The starting design was an 89-residue minibinder modelled against an FBD domain-containing protein from Papaver somniferum.

Target sequence: MVLKKTQKKKPKRGGNDDEEDKIKLSLFDCDFHNFKVLCITSPSLKHLSIRNCRLLHQTLKVFAPNLLTLTYAADLPADFVLDSFQSLVEADVQIFNDLDQARIYGPSIKLYQKLSNVKLLKTSGSSFRGVRSNDLQDDDWTINSLPQYSMPNLKVVLIRNFIGRKVELDVVKFFLANAEVLQTLTIMISIHLSKDYKKQTQIASELLKFPRYSASCALQFMTPE

Starting binder sequence: MSKIKNEIILEVGDYEFILRQYEDDDDDDPPDWVLYIGKKDGDELEPLLSIEPTESDADIFDKVFDAINDFLKKKGIPIDLEIELEEKD

Co-folded model of the target and the binder:
Amino acid sequence: MVLKKTQKKKPKRGGNDDEEDKIKLSLFDCDFHNFKVLCITSPSLKHLSIRNCRLLHQTLKVFAPNLLTLTYAADLPADFVLDSFQSLVEADVQIFNDLDQARIYGPSIKLYQKLSNVKLLKTSGSSFRGVRSNDLQDDDWTINSLPQYSMPNLKVVLIRNFIGRKVELDVVKFFLANAEVLQTLTIMISIHLSKDYKKQTQIASELLKFPRYSASCALQFMTPE
Amino acid sequence: MSKIKNEIILEVGDYEFILRQYEDDDDDDPPDWVLYIGKKDGDELEPLLSIEPTESDADIFDKVFDAINDFLKKKGIPIDLEIELEEKD
Repeated sequence: MVLKKTQKKKPKRGGNDDEEDKIKLSLFDCDFHNFKVLCITSPSLKHLSIRNCRLLHQTLKVFAPNLLTLTYAADLPADFVLDSFQSLVEADVQIFNDLDQARIYGPSIKLYQKLSNVKLLKTSGSSFRGVRSNDLQDDDWTINSLPQYSMPNLKVVLIRNFIGRKVELDVVKFFLANAEVLQTLTIMISIHLSKDYKKQTQIASELLKFPRYSASCALQFMTPE
Repeated sequence: MSKIKNEIILEVGDYEFILRQYEDDDDDDPPDWVLYIGKKDGDELEPLLSIEPTESDADIFDKVFDAINDFLKKKGIPIDLEIELEEKD
């Protein structure tokens, strides 16, 4: 039986592709509930995409030190065990986190700590909204738990699904203060605020007050539709 | 065509390997697993491996990646990709 690939769009490519650019693994709509660990080991892997996968109770291990791009758009797993990703250029991280529970987001912090070398970071406000700052526990479980290091290559940040919670504002403040070469930080307001023009204005006003390490950084504020 | 679930795509050189699990519309039958191979820029997929249902999804993935590695080895394309699944039991 021969099946046609009827919906694949193909960009034009001129010249020879690098052998390293052609090694890509994509996991889509996978359900791993019967397992406790998913481990991906590949020194030659350059592109990894994990989208819409169920990993809520699983440990995700990734040992791919030469990875160039990473997309993780799925449930927050129970834990991450990751390489340092020394070659990573681009990351897109969207943690699906619809619960307003007091879950500790230490695993999400582990992922972000491995993204220090990227030039382009795409992420979402929903990735942060489970972090609590007013617990009797140590404040180390908030945005202050992110690494205290410069992001020497980070030029572009895009944050989707932004609703303006304190932790989301603190994340923006963190990038503006610590990304020395940042050129653009874009905030895309959540569709849930599309008609709340007062809230949109309040968010934009507050973001404009944040100091910027990179004086030339453009702060862009995009509303739905 | 039945709904696709559990899709894994590996692109290596000029080849594309696609592992898919299909759900039957009425959900009475167990899902089928099929490993396909195609050219990366081509529009046709050919079945490379028919997979019998087993008690362990980990055994299915082992068979799939063994088949991919065997194919690539015969073509002289080295790959060192391992995907390991640890069961709860």

Every structure and outcome here came from computation, and none was measured in an experiment.

The binder sat with strands paired to the target through backbone hydrogen bonds. Its first strand, from Asn6 to Glu11, ran along target residues Lys24 to Asp29, while its fifth, from Glu82 to Glu86, followed target Lys36 to Thr41. Binder Ile8 rested against target Leu27, Ile83 against Leu25, and Leu85 among Phe32, Phe35 and Leu38. Binder Glu86 formed a salt bridge with target Lys36. Elsewhere, binder residues between Tyr36 and Pro47 held the target's N-terminal tail.

The first design combined Gly13Lys, Ile83Trp and Glu86Ser, and was computed to be strongly unfavorable relative to the starting baseline. Trp83 reached beyond target Leu25 to Leu27, Phe32, Leu38 and Ile40. Ser86 kept its backbone pairing but gave up the salt bridge to target Lys36, and Lys13 only grazed target Asp21 and Lys22. Binder Asn6 also lost its backbone bond to target Asp29. A longer list of neighbors need not mean a better fit: the bulky indole may have crowded the site, although the lost charge pair or the replaced glycine could equally have been responsible.

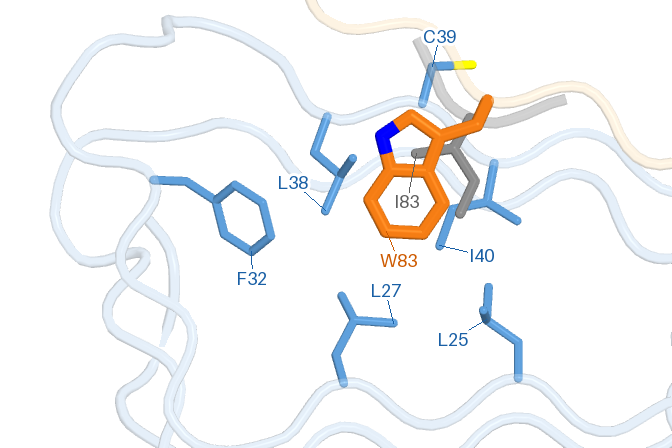
Ile83Trp among target Leu25, Leu27, Phe32, Leu38 and Ile40, with the old side chain in gray, the new one in orange and target residues in blue. The close-ups each come from a single predicted structure, whose polar contacts are dashed; the description keeps to bonds found in a majority of the models.

Glu7Asp, made alone, underperformed in silico. The shorter acid preserved the backbone pairing with target Phe28, but neighboring binder Asn6 lost its hydrogen bonds to target Asp29 and Asp31. New contacts from binder Ile8 to target Cys30 and from binder Tyr22 to target Leu3 did not compensate. Aspartate generally suits strands less well than glutamate and may have unsettled this end of the pairing.

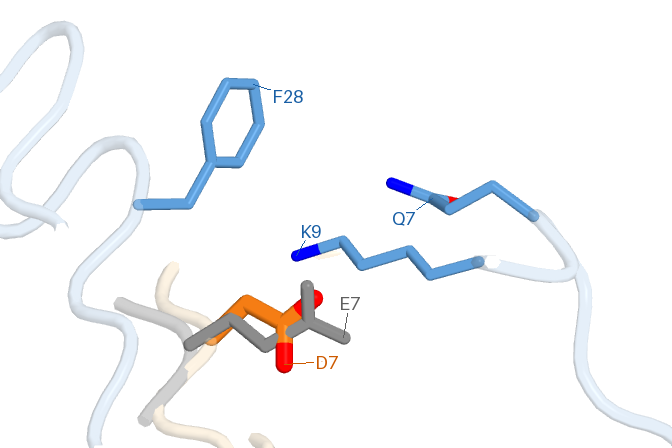
Glu7Asp beside target Gln7, Lys9 and Phe28.

Glu23Gln was favored by the calculation. Neither residue at this position in the binder's second strand made a lasting contact with the target, though binder Phe61 now leaned on target Phe35. Removing a charge from a very acidic binder may have acted indirectly, but the contacts gave no clear explanation. This design became the baseline.

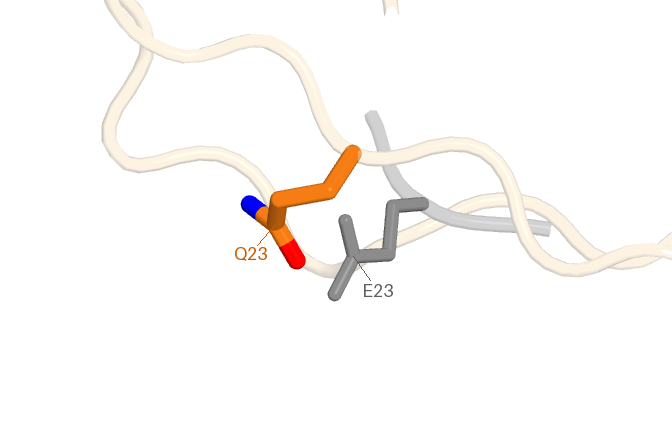
Glu23Gln on the binder, with no target residue near enough to be drawn.

Together, Ile9Leu, Leu85Ile and Glu87Arg were predicted to diminish binding. Leu9 retained its backbone bond to target Ser26 and added packing against it. Ile85, however, reached only Phe35 of the target cluster, abandoning Phe32 and Leu38, and Arg87 merely brushed the Phe35 on which Glu87 had rested. Isoleucine branches closer to the backbone than leucine, so it plausibly filled this hydrophobic site less well, though its effect was not isolated.

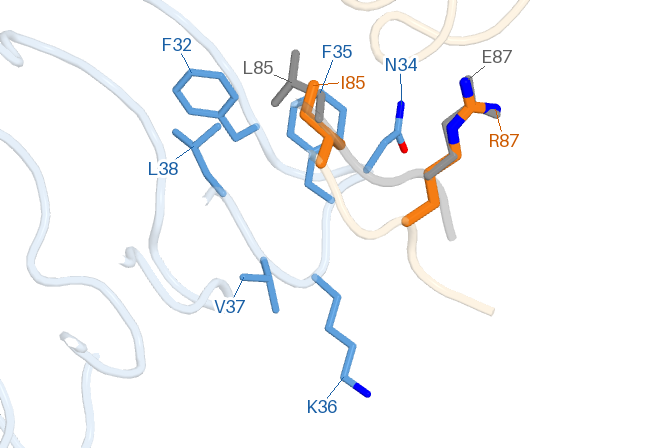
Leu85Ile and Glu87Arg near target Phe32, Asn34, Phe35, Lys36 and Leu38.

A design carrying Asn6His, Glu82Leu and Glu84Gln was disfavored by the calculation. His6 lay against target Cys30 and Asp31 and kept the hydrogen bond to the Asp31 backbone, but lost the pairing with Asp29. Leu82 and Gln84 maintained their backbone bonds to target Thr41 and Cys39 without adding anything. Farther off, binder Phe61 left target Phe35, and the salt bridge from binder Glu86 to target Lys36 broke. These indirect losses may have contributed.

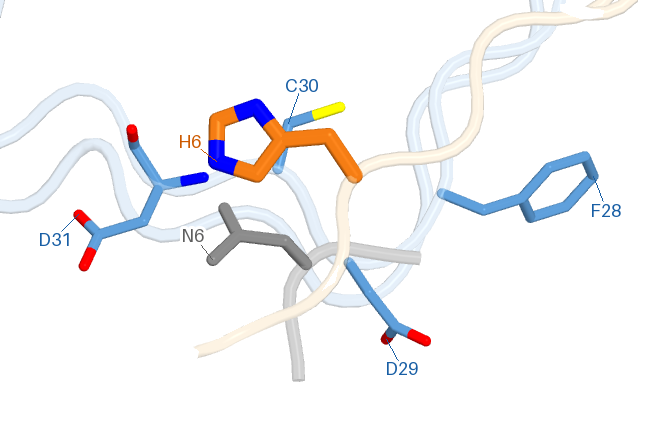
Asn6His beside target Phe28, Asp29, Cys30 and Asp31.

The combination of Asn6Gln, Ile9Val and Glu84Ser was predicted to boost binding. Gln6 exchanged the backbone bond with target Asp29 for packing against Cys30, while still hydrogen bonding to the Asp31 backbone. Val9 stayed paired with target Ser26 and gained contact with Phe28, and Ser84 stayed paired with target Cys39. Valine's preference for strands and the added packing offer a reasonable explanation, but no single mutation could be credited. The contact between binder Phe61 and target Phe35 disappeared here too, so neither it nor the Asp29 bond appeared essential. All three mutations joined Glu23Gln in the baseline.

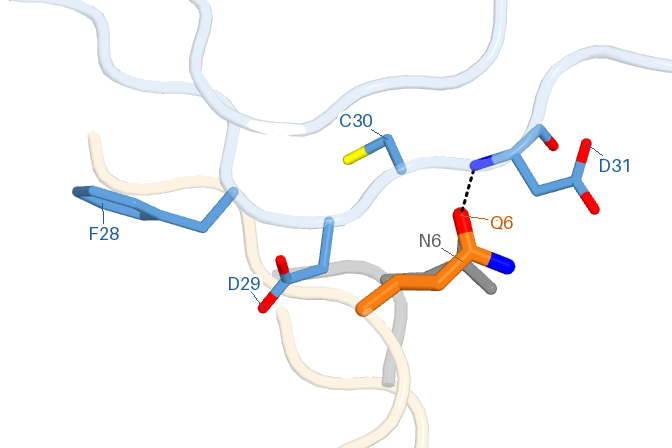
Asn6Gln near target Phe28, Asp29, Cys30 and Asp31, with the old binder laid onto the new pose.

Ala58Ser was computed to be about neutral. Both side chains at this helix position only skimmed target Phe35, and the added hydroxyl found no partner on the target. The baseline kept Ala58.

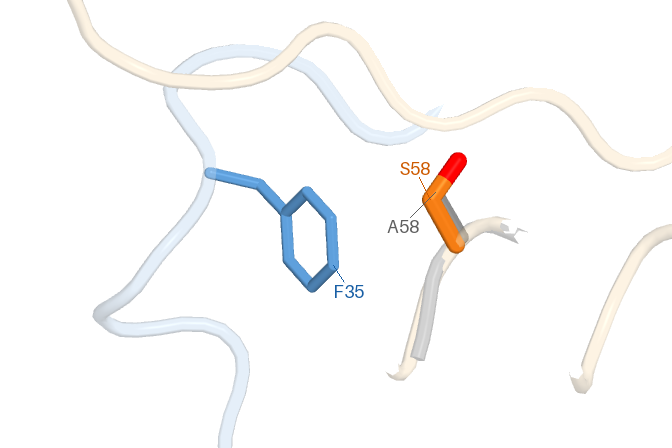
Ala58Ser near target Phe35, with the old binder superimposed on the new pose.

Gly42Ser, Asp57Gly and Lys88Ile left predicted binding essentially unchanged and were not carried forward. Ser42 lost the backbone hydrogen bond to target Lys5, and Gly57 scarcely reached target Phe35. Ile88 still lay against target Asn34 and Phe35, but without the hydrogen bonds to His33 and Asn34. These peripheral interactions may have been worth little, or their loss may have been offset by a more hydrophobic side chain beside Phe35.

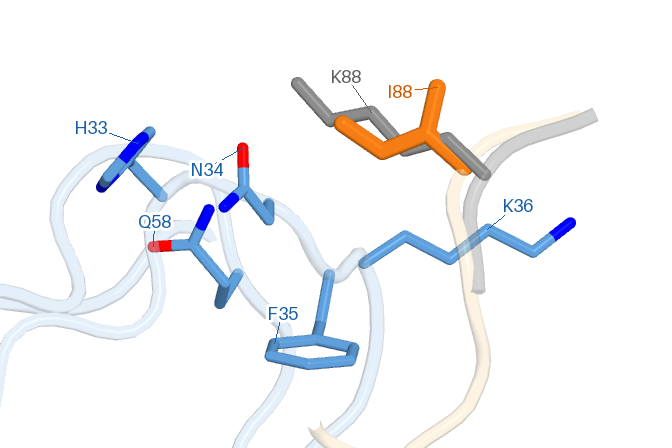
Lys88Ile beside target His33, Asn34, Phe35 and Lys36.

Ile18Phe performed on a par with the baseline in silico. Neither isoleucine nor the larger aromatic ring engaged the target consistently from this second-strand position, which probably explains the indifference. Ile18 was retained.

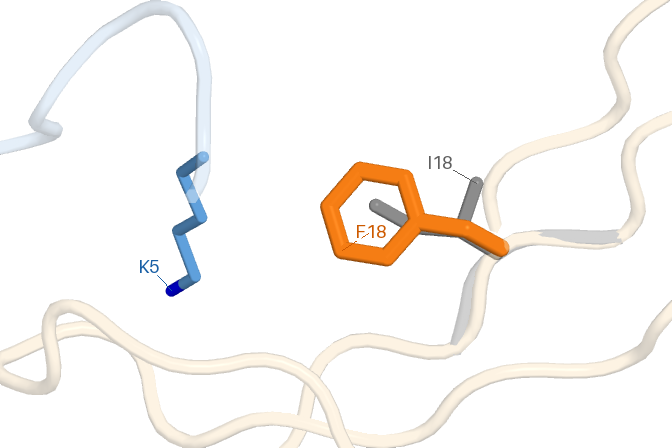
Ile18Phe shown with target Lys5.

The design with Gln6Tyr, Leu10Ile and Glu11Val was strongly disfavored by the calculation. Tyr6 still touched target Cys30 but lost the hydrogen bond to the Asp31 backbone. Ile10 and Val11 preserved the contacts of their predecessors with target Leu25 and Lys24, respectively. Nevertheless, the binder shifted on the target, and its Glu7 no longer rested against target Phe28. A large ring in place of the amide, along with two new beta-branched residues, may have changed how the whole first strand was seated.

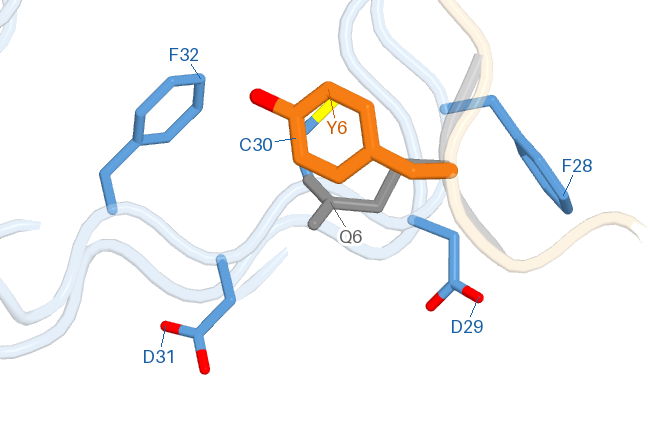
Gln6Tyr near target Phe28, Cys30, Asp31 and Phe32, with the old binder laid onto the new pose.

Ile83Leu made no appreciable difference to predicted binding. Where isoleucine had met target Leu25, leucine met Leu38 instead. This looked like an even trade within one hydrophobic patch, suggesting that either medium-sized aliphatic side chain could serve. The baseline kept Ile83.

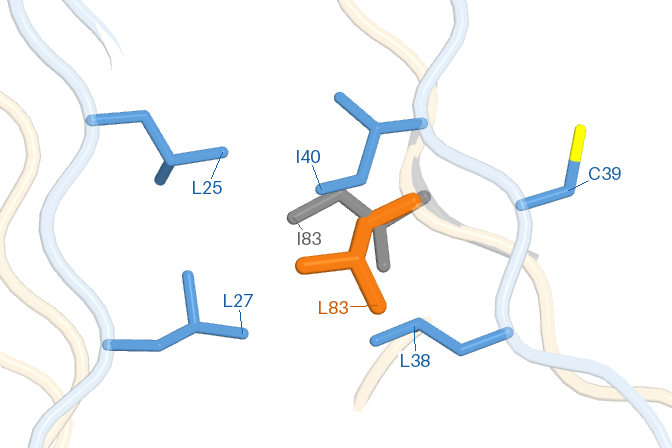
Ile83Leu among target Leu25, Leu27, Leu38 and Ile40.

Gln6Asn, Glu11Val and Lys40Leu were together computed to be unfavorable. Asn6 recovered the backbone bond to target Asp29 but let go of Cys30, and binder Val9 lost contact with target Phe28. Val11 stayed paired with target Lys24, both Val11 and Leu40 settled against target Lys22, and binder Glu44 gained a salt bridge to target Lys4. Those gains may have counted for less than the packing lost along the first strand. Removing the acid at position 11, next to target lysines, could also have been costly.

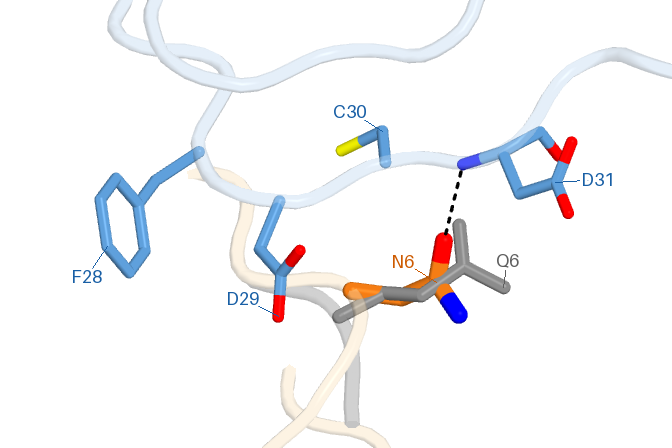
Gln6Asn beside target Phe28, Asp29, Cys30 and Asp31.

Combining Gly13Lys, Asp80His and Leu85Ile was predicted to diminish binding sharply. Lys13 hovered near target Glu19, Glu20 and Lys22 without forming a salt bridge. His80 remained against target Pro43, but bonded to Ser42 and Ser44 through its backbone, where aspartate had used its side chain. Ile85 again lost target Phe32 and Leu38. In addition, binder Glu7 and Val9 lost their packing with target Phe28, and binder Glu86 its salt bridge to target Lys36. With both paired strands affected, the cost could not be assigned to one mutation.

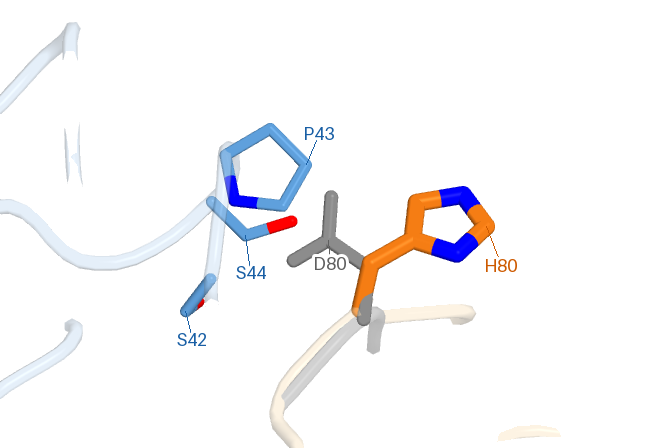
Asp80His beside target Ser42, Pro43 and Ser44.

A design with Gln6Asn, Asp43Thr and Leu85Tyr underperformed by a wide margin in silico. This time Asn6 kept the contacts that glutamine had made with target Cys30 and Asp31. Thr43 lost the backbone pairing with target Lys5. Tyr85 touched target Phe35 and Leu38 but not Phe32, and adjacent binder Glu86 lost both its packing and its salt bridge with target Lys36. A larger ring with a polar tip may have fitted poorly where leucine had sat, although the loosened hold on the tail could also have mattered.

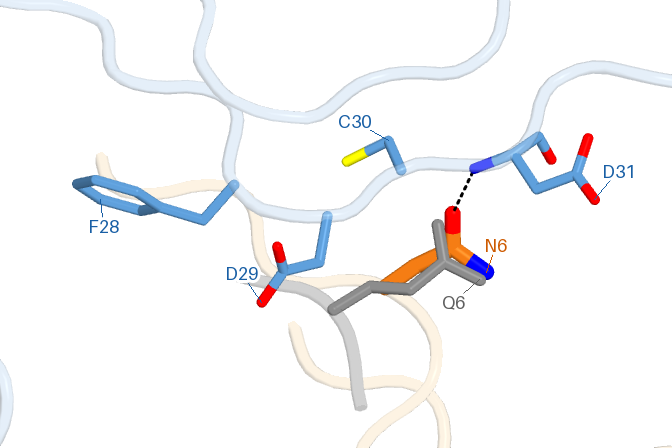
Gln6Asn shown with target residues Phe28 through Asp31.

Tyr36Met, Glu46Asp and Ala58Gly came out roughly level with the baseline in the calculation and were not adopted. Met36 touched target Thr6 where tyrosine had touched Leu3, Asp46 formed a salt bridge with target Lys5, and Gly58 remained at the fringe of target Phe35. Binder Glu16, Lys39 and Asp43 picked up interactions with target Lys8, while binder Asp89 lost a salt bridge to target Lys36. The target's tail seemed able to settle in different arrangements of similar value.

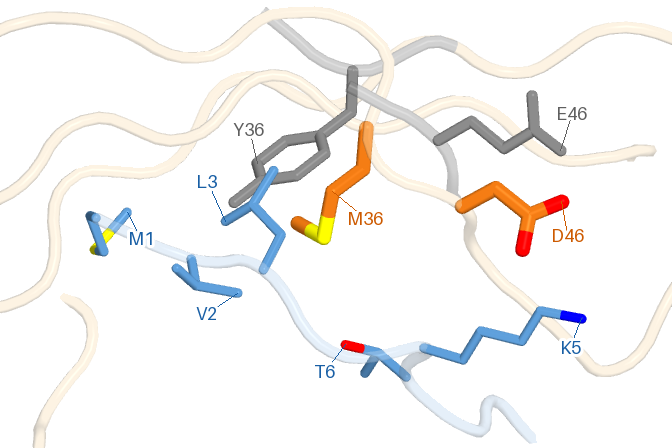
Tyr36Met and Glu46Asp near target Met1, Val2, Leu3, Lys5 and Thr6.

The best design overall therefore carried Asn6Gln, Ile9Val, Glu23Gln and Glu84Ser. It outperformed the starting design in silico, and its interface was predicted with confidence.

Final binder sequence: MSKIKQEIVLEVGDYEFILRQYQDDDDDDPPDWVLYIGKKDGDELEPLLSIEPTESDADIFDKVFDAINDFLKKKGIPIDLEISLEEKD

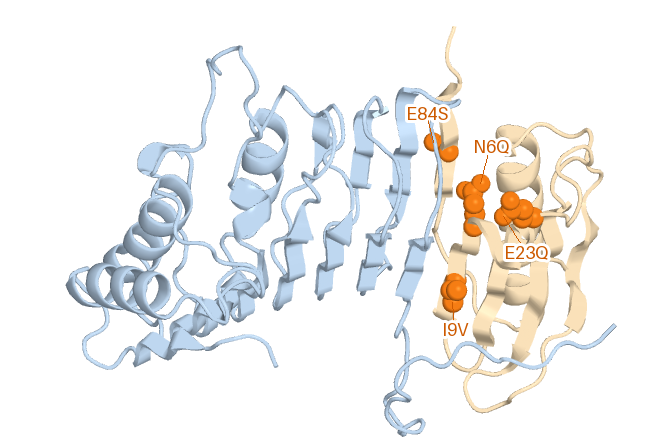
The whole final complex, with the target in pale blue, the binder in pale orange and the side chains that differ from the start as orange spheres.

For this target, the predictions favored a binder that paired strands with both the Lys24 to Phe28 and the Lys36 to Thr41 segments and covered the neighboring hydrophobic residues with aliphatic side chains. On the binder's first strand, the preferred set was Gln6 reaching target Cys30 and the Asp31 backbone, glutamate rather than aspartate at position 7, Ile8 against target Leu27, Val9 against target Phe28, and Glu11 beside target Lys24. On the fifth strand, it was isoleucine or leucine at 83, leucine at 85 to span target Phe32, Phe35 and Leu38, and Glu86 to pair with target Lys36. A small serine sufficed at 84, where the contact was through the backbone, and Asp80 in the preceding loop supplied hydrogen bonds to target Ser42 and Ser44. Away from the interface, glutamine was preferred to glutamate at binder position 23.

The predictions disfavored every design that replaced binder Leu85 or broke the Glu86 salt bridge, as well as those with a ring at 6, 80 or 83, lysine at 13 or valine at 11. These changes always came with other mutations, so they are cautions rather than separately established effects. The substitutions tried in the binder's helix, and most of those facing the target's tail, appeared in designs that left predicted binding about where it was.